# Mutating a nanobody against a bacterial DUF433 protein

The target is a bacterial protein containing a DUF433 domain, and the sequence shown may be just one domain of it.

Target sequence: MERKKSMGIHELVTIDPEILSGQPVFSGTRVPIDSLFDHLEAGVSLDDYLDDFPSVTRNQAVALLEAANRLLSSKHIERLYEAVTG

The binder is a 122-residue nanobody (VHH), numbered sequentially rather than by an antibody scheme.

Starting sequence: QVQLQESGGGLVQAGDSLRLSCTTSGSSISDFAMGWFRQAPGEEREFGASINYDGSTRYADSVKGRFTISRDNAKNTVYLQMNSLKAEDTAVYYCAAGPYLSARLTSAVRYWGQGTQVTVSS

The two are predicted to dock like this:
Amino acid sequence: MERKKSMGIHELVTIDPEILSGQPVFSGTRVPIDSLFDHLEAGVSLDDYLDDFPSVTRNQAVALLEAANRLLSSKHIERLYEAVTG
Amino acid sequence: QVQLQESGGGLVQAGDSLRLSCTTSGSSISDFAMGWFRQAPGEEREFGASINYDGSTRYADSVKGRFTISRDNAKNTVYLQMNSLKAEDTAVYYCAAGPYLSARLTSAVRYWGQGTQVTVSS
């Protein structure tokens, strides 16, 4: 398996007021990025997710997971978690 | 906010056809995927069919080839044409809307209709 270079944020996520009222989507698609997390949380495999949402590439899905990992795996995790769970 | 209203349910015989309608009202739903889920007594609500903003469609295996979803954005209406109905299709049919709809989960559904009963007797 060959690891690809990280995508820039604009290659990964688009926020456009004309697309789902500015909800973040995978770039080049109208698929919200939270759909990936929703499916994985429900036990749907990445392969099955990509079959259901074919406009999303594996590279985009993996890159989003890598970005989430980098943001959350930090010494600030306790503050971040409290901020989003309140 | 957005409201979804189903119509067209009823009692039919196996092999009959029936057409459901779902009319939307309220703000900006034209960007949303629209679809139909169904729930038989004692069962969980299950995916039936969806139609995305771009017109692409998806169907549960149990209805593929018999049901056809379509949408008329000028009338703010989505339709489910149900042909060759079977007793197993008996359920309350719910119109659904959200940024996406999934064959595997309901968590992305933002708006549900009230439901319309379809009963197929043999």

The target's site spans helices carrying Asp38, His39, Glu41, Asp48, Asp51 and Asp52, and loops carrying Leu20, Arg30, Pro32, Phe53 and Pro54. Every structure and binding outcome here comes from computation, not experiment. Each variant is built on, and compared with, the best design so far.

## P99Y/S107Y

Placing two tyrosines in CDR3 gives a predicted loss. Pro99 originally rests against the target's Leu20, while Ser107 has no lasting partner. The variant cannot be placed reliably on the target, so contacts do not explain the result.

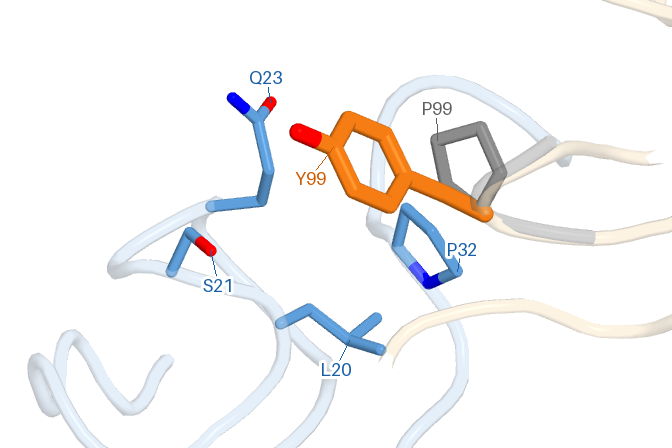
P99Y near target Leu20, Gln23 and Pro32, with the old side chain gray, the new one orange and target residues blue. Here and below, any dashes link polar atoms that lie close in one sampled model; the description keeps to bonds found in a majority of the models.

## D31F/Y100N

Computed binding falls sharply with this pair, and the pose becomes uncertain. In CDR1, Asp31 had touched target Leu20 and formed a salt bridge with Arg30. In CDR3, Tyr100 had lain against target Pro32, Ser35, His39 and Phe53 while hydrogen-bonding to Asp38. The mutations remove both a charge and a broad aromatic surface.

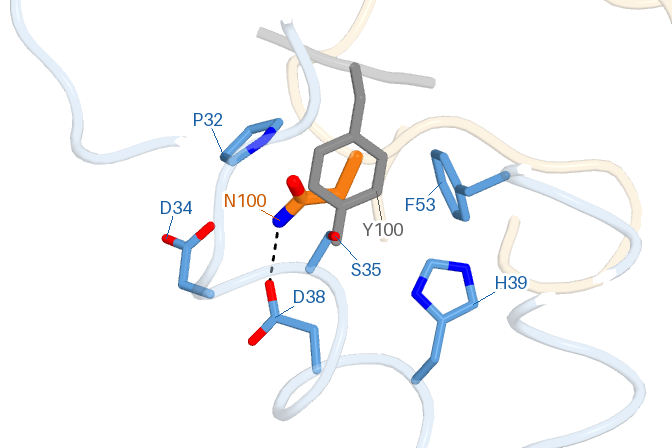
Y100N with target Pro32, Ser35, Asp38, His39 and Phe53.

## D31N/R104Q

This variant ranks lower and has no dependable pose. Neutral amides replace two salt-bridging residues: Asp31, paired with target Arg30, and CDR3's Arg104, paired with target Asp48 and Asp52. Lost charge pairing is a plausible cause.

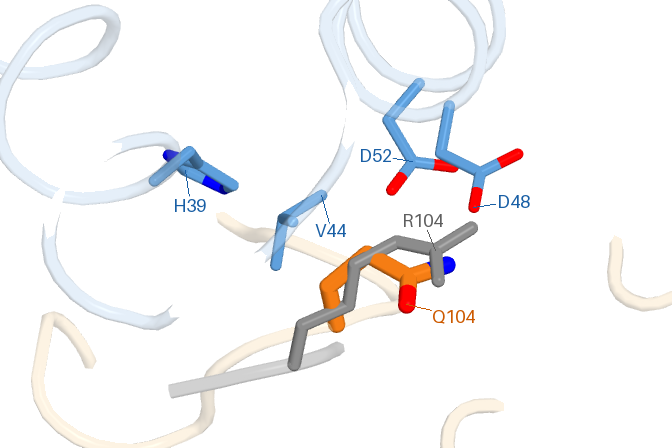
R104Q with target His39, Val44, Asp48 and Asp52.

## D31K/Y100M

The result is a predicted loss, again without a trustworthy pose. Lys31 would put a positive charge near target Arg30, and Met100 lacks the hydroxyl that tyrosine can offer target Asp38. Either could be responsible.

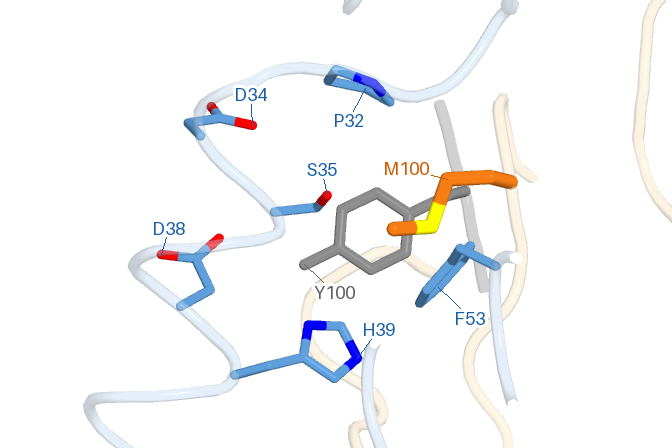
Y100M with target Pro32, Ser35, Asp38, His39 and Phe53.

## Y100I/L105M

Computed binding goes down. In CDR3, Met105 preserves leucine's contacts with target Asp38, His39 and Ala42, but Ile100 reaches only target Phe53. That suggests a short, branched side chain cannot cover the surface that tyrosine does.

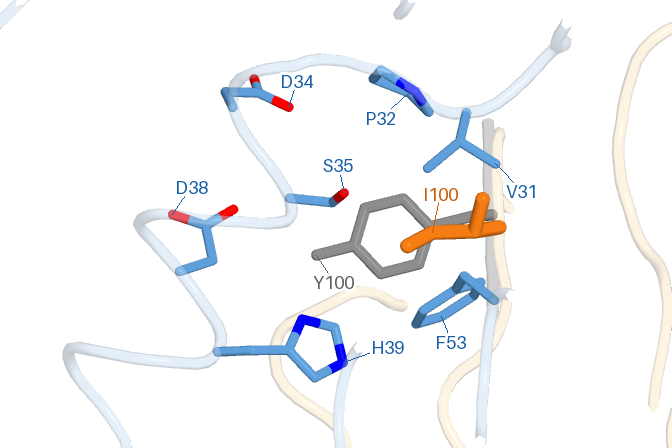
Y100I with target Pro32, Ser35, Asp38, His39 and Phe53.

## Y53L/Y100A/L101K

These three mutations bring a large predicted loss and leave the pose unresolved. The binder's Tyr53, in CDR2, had leaned on target Arg30, and Leu101 had only grazed target Phe53. Stripping the well-connected Tyr100 to a methyl group is a likely cause, though it is not isolated.

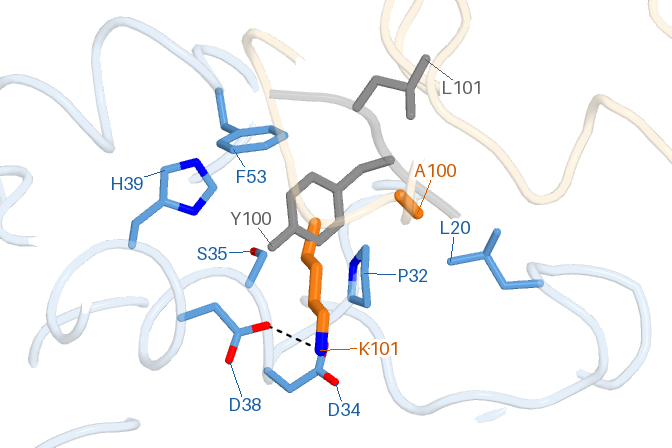
Y100A/L101K with target Leu20, Pro32, Asp38, His39 and Phe53.

## Y53L/L101I/S107R

This combination ranks higher and becomes the best design so far. Leu53 keeps the contact with target Arg30 and adds a hydrophobic one with Leu20, while Ile101 still only brushes target Phe53. Where serine had no partner, Arg107 forms salt bridges with target Asp38 and Glu41. The binder's Arg58 also gains a hydrogen bond to the target's Asp51 backbone. Added packing and charge pairing may both contribute.

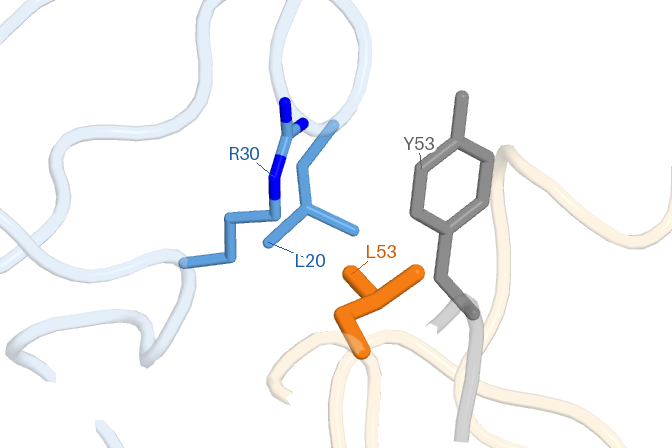
Y53L with target Leu20 and Arg30.

## S56I/R58K

Two CDR2 mutations yield a predicted gain, and both are carried forward. Ser56 had no steady contact, but Ile56 meets target Pro54, a suitable nonpolar partner. Like arginine, Lys58 hydrogen-bonds to the target's Asp51 backbone and lies against Asp52. The binder's Asp54 also gains packing and a backbone hydrogen bond with target Arg30, so the benefit may extend along the loop.

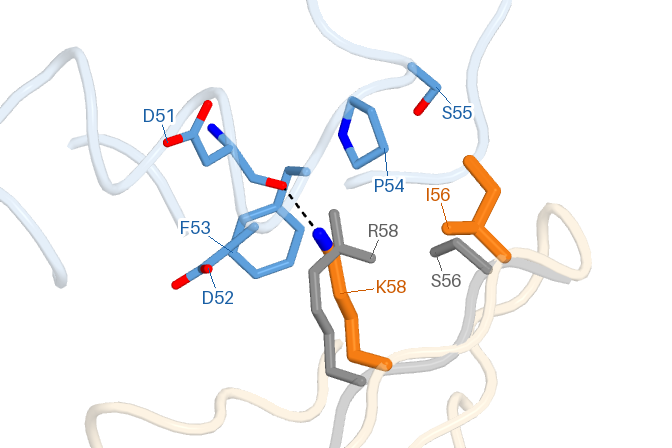
S56I/R58K with target Asp51, Asp52 and Pro54.

## P99L/R107S

Computed binding drops. Leu99 retains target Leu20 and adds Gln23, but returning to Ser107 removes the salt bridges with target Asp38 and Glu41. The binder's Tyr100 also loses its packing against that aspartate. The extra contact apparently fails to compensate, and replacing proline may carry its own cost.

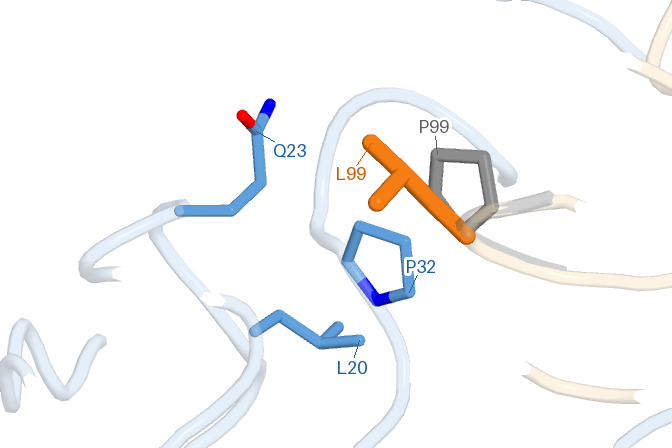
P99L with target Leu20, Gln23 and Pro32.

## Y100N/R104I

This variant ranks far lower, with no reliable pose. Asn100 gives up the ring that spanned target Pro32 to Phe53, and Ile104 cannot replace arginine's salt bridges with target Asp48 and Asp52. Two likely anchors disappear together.

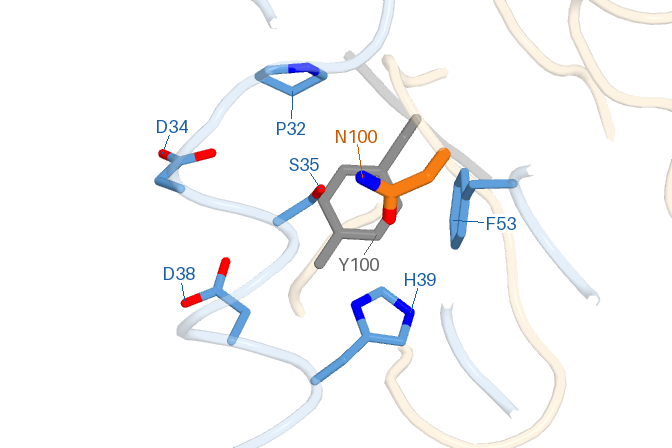
Y100N with target Pro32, Ser35, Asp38, His39 and Phe53.

## A103R/R107K

Computed binding goes up, making this the best design so far. In CDR3, Ala103 had no persistent contact, whereas Arg103 lies against target Asp52 and forms a salt bridge with it. Neighboring Arg104 gives up its packing there. Lys107 preserves the salt bridges with target Asp38 and Glu41. Another positive charge plausibly suits this acidic surface, though neither mutation is tested alone.

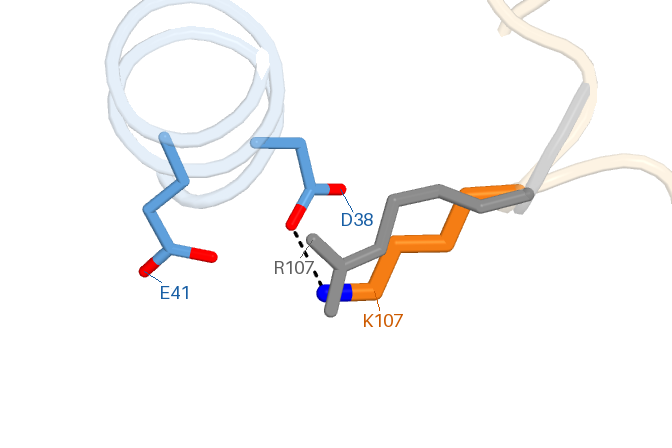
R107K with target Asp38 and Glu41.

## D54Y/S102Y

A large predicted loss follows, and the binder shifts on the target. Tyr54 keeps a hydrogen bond to target Ser55 but trades Thr29 and Arg30 for packing against Val31, Phe53, Pro54 and Ser55. In CDR3, Tyr102 touches target His39 and Val44 but loses serine's hydrogen bond to His39. The binder's Leu53 and Ile56 lose their former partners. Despite new CDR2 contacts with target Asp52, the rings seem too bulky for the earlier fit.

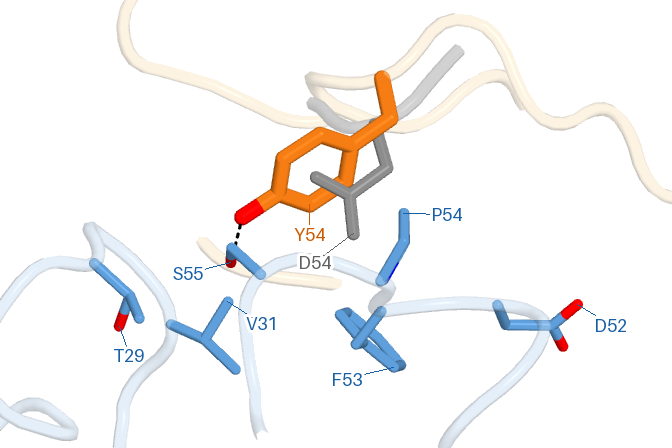
D54Y with target Thr29, Val31, Phe53, Pro54 and Ser55, the old binder laid onto the new pose.

## D31E/D54T/R103L

This trio ranks much lower. Position 31, by now peripheral, stays so as glutamate. Thr54 still touches target Arg30 but loses the hydrogen bonds to its backbone and to Ser55. Leu103 contacts target Asp52 without a salt bridge, and the binder's Ile56 leaves target Pro54. Nearby packing appears a poor substitute for these polar interactions.

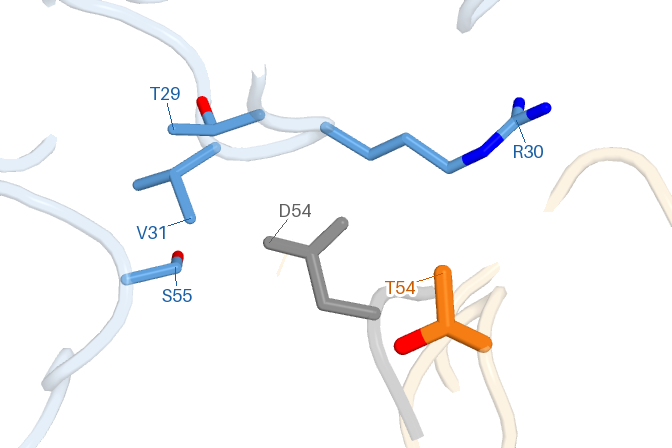
D54T with target Thr29, Arg30 and Ser55.

## L53Y/P99Y

The prediction is a loss. The restored Tyr53 hydrogen-bonds to target Arg30 but gives up Leu20, while Tyr99 touches target Leu20 and Gln23. The unmutated Asp54 loses its hydrogen bonds to target Arg30 and Ser55, which may outweigh the new contacts.

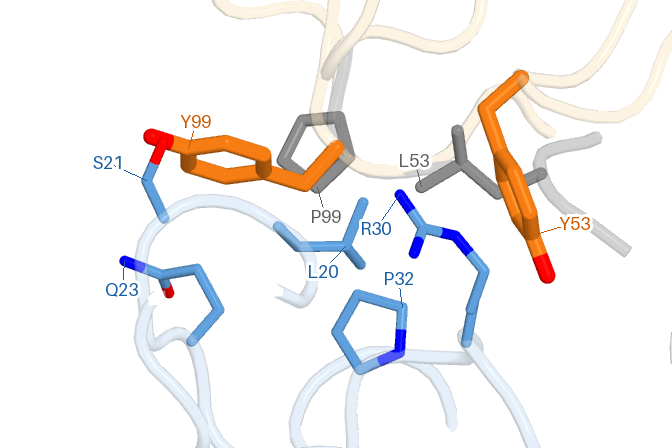
L53Y/P99Y with target Leu20, Gln23 and Arg30.

## L105Q/R110T

Computed binding declines. Leu105 had nestled against target Asp38 and His39, which the more polar Gln105 only skims. In CDR3, Thr110 loses arginine's faint contact with target Gln23. Looser packing at position 105 is a reasonable explanation, but the two effects are not separated.

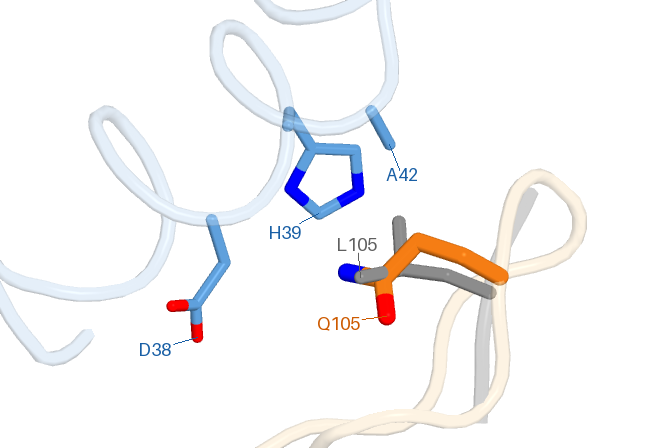
L105Q with target Asp38, His39 and Ala42.

## L53S/D54L/P99M

Here the predicted loss is large. Ser53 hydrogen-bonds to target Arg30 but abandons leucine's packing, and Leu54 cannot make aspartate's side-chain hydrogen bonds. Met99 keeps the contact with target Leu20. The binder's Ile56 and Lys58 also lose their holds on target Pro54 and Asp51, respectively, suggesting a wider disturbance of CDR2.

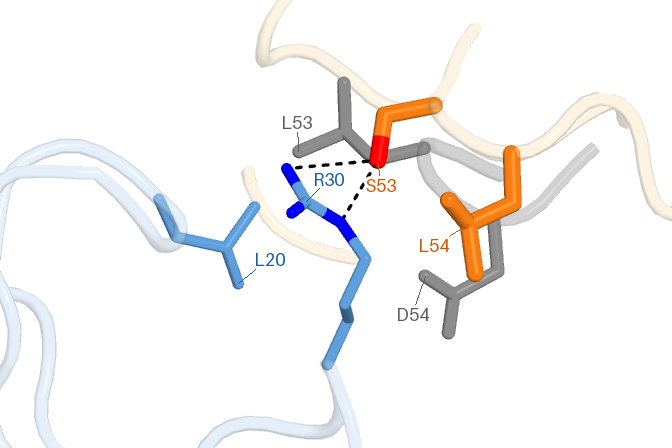
L53S/D54L with target Leu20 and Arg30, the old binder laid onto the new pose.

## S102K/K107R

The variant ranks far lower and cannot be positioned with confidence. Arg107 paired with target Asp38 and Glu41 in earlier designs, so suspicion falls on Lys102. Its long, charged side chain may not fit where serine hydrogen-bonds to target His39.

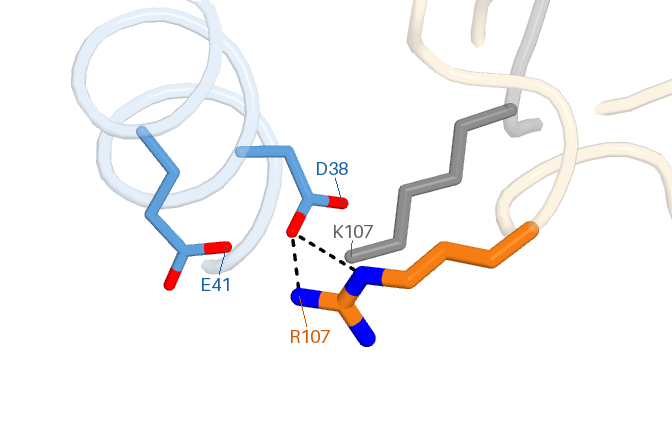
K107R with target Asp38 and Glu41.

## The resulting design

The overall best is the A103R/R107K variant, which carries Y53L/S56I/R58K/L101I/A103R/S107K relative to the start. It ranks far higher than the starting nanobody, and its predicted interface is confident.

Final sequence: QVQLQESGGGLVQAGDSLRLSCTTSGSSISDFAMGWFRQAPGEEREFGASINLDGITKYADSVKGRFTISRDNAKNTVYLQMNSLKAEDTAVYYCAAGPYISRRLTKAVRYWGQGTQVTVSS

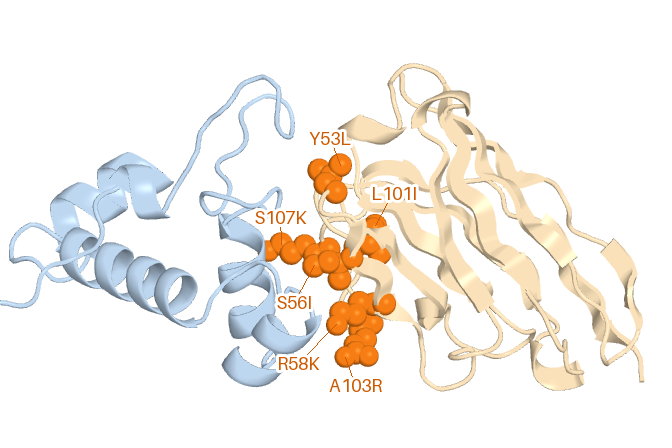
The final complex, with the target pale blue, the binder pale orange and side chains that differ from the start as orange spheres.

## What this target wants from a binder

The predictions favor a positively charged CDR3 facing the acidic helices: Arg103 for target Asp52, Arg104 for target Asp48 and Asp52, and lysine or arginine at 107 for target Asp38 and Glu41. Alongside these, they favor Tyr100, which combines broad packing with a hydrogen bond to target Asp38. Small, polar Ser102 and hydrophobic Leu105 both suit target His39, and Pro99 sits against target Leu20.

In CDR2, the favored pattern alternates nonpolar and charged side chains. Leu53 covers target Leu20 and Arg30, Asp54 hydrogen-bonds to target Arg30 and Ser55, Ile56 meets target Pro54, and Lys58 reaches the target's Asp51 backbone.

The predictions argue against replacing Tyr100 or Asp54, enlarging Pro99 or Ser102, and removing the positive charges at 103, 104 or 107. Because mutations always come in groups, these preferences are inferences from recurring patterns rather than isolated effects.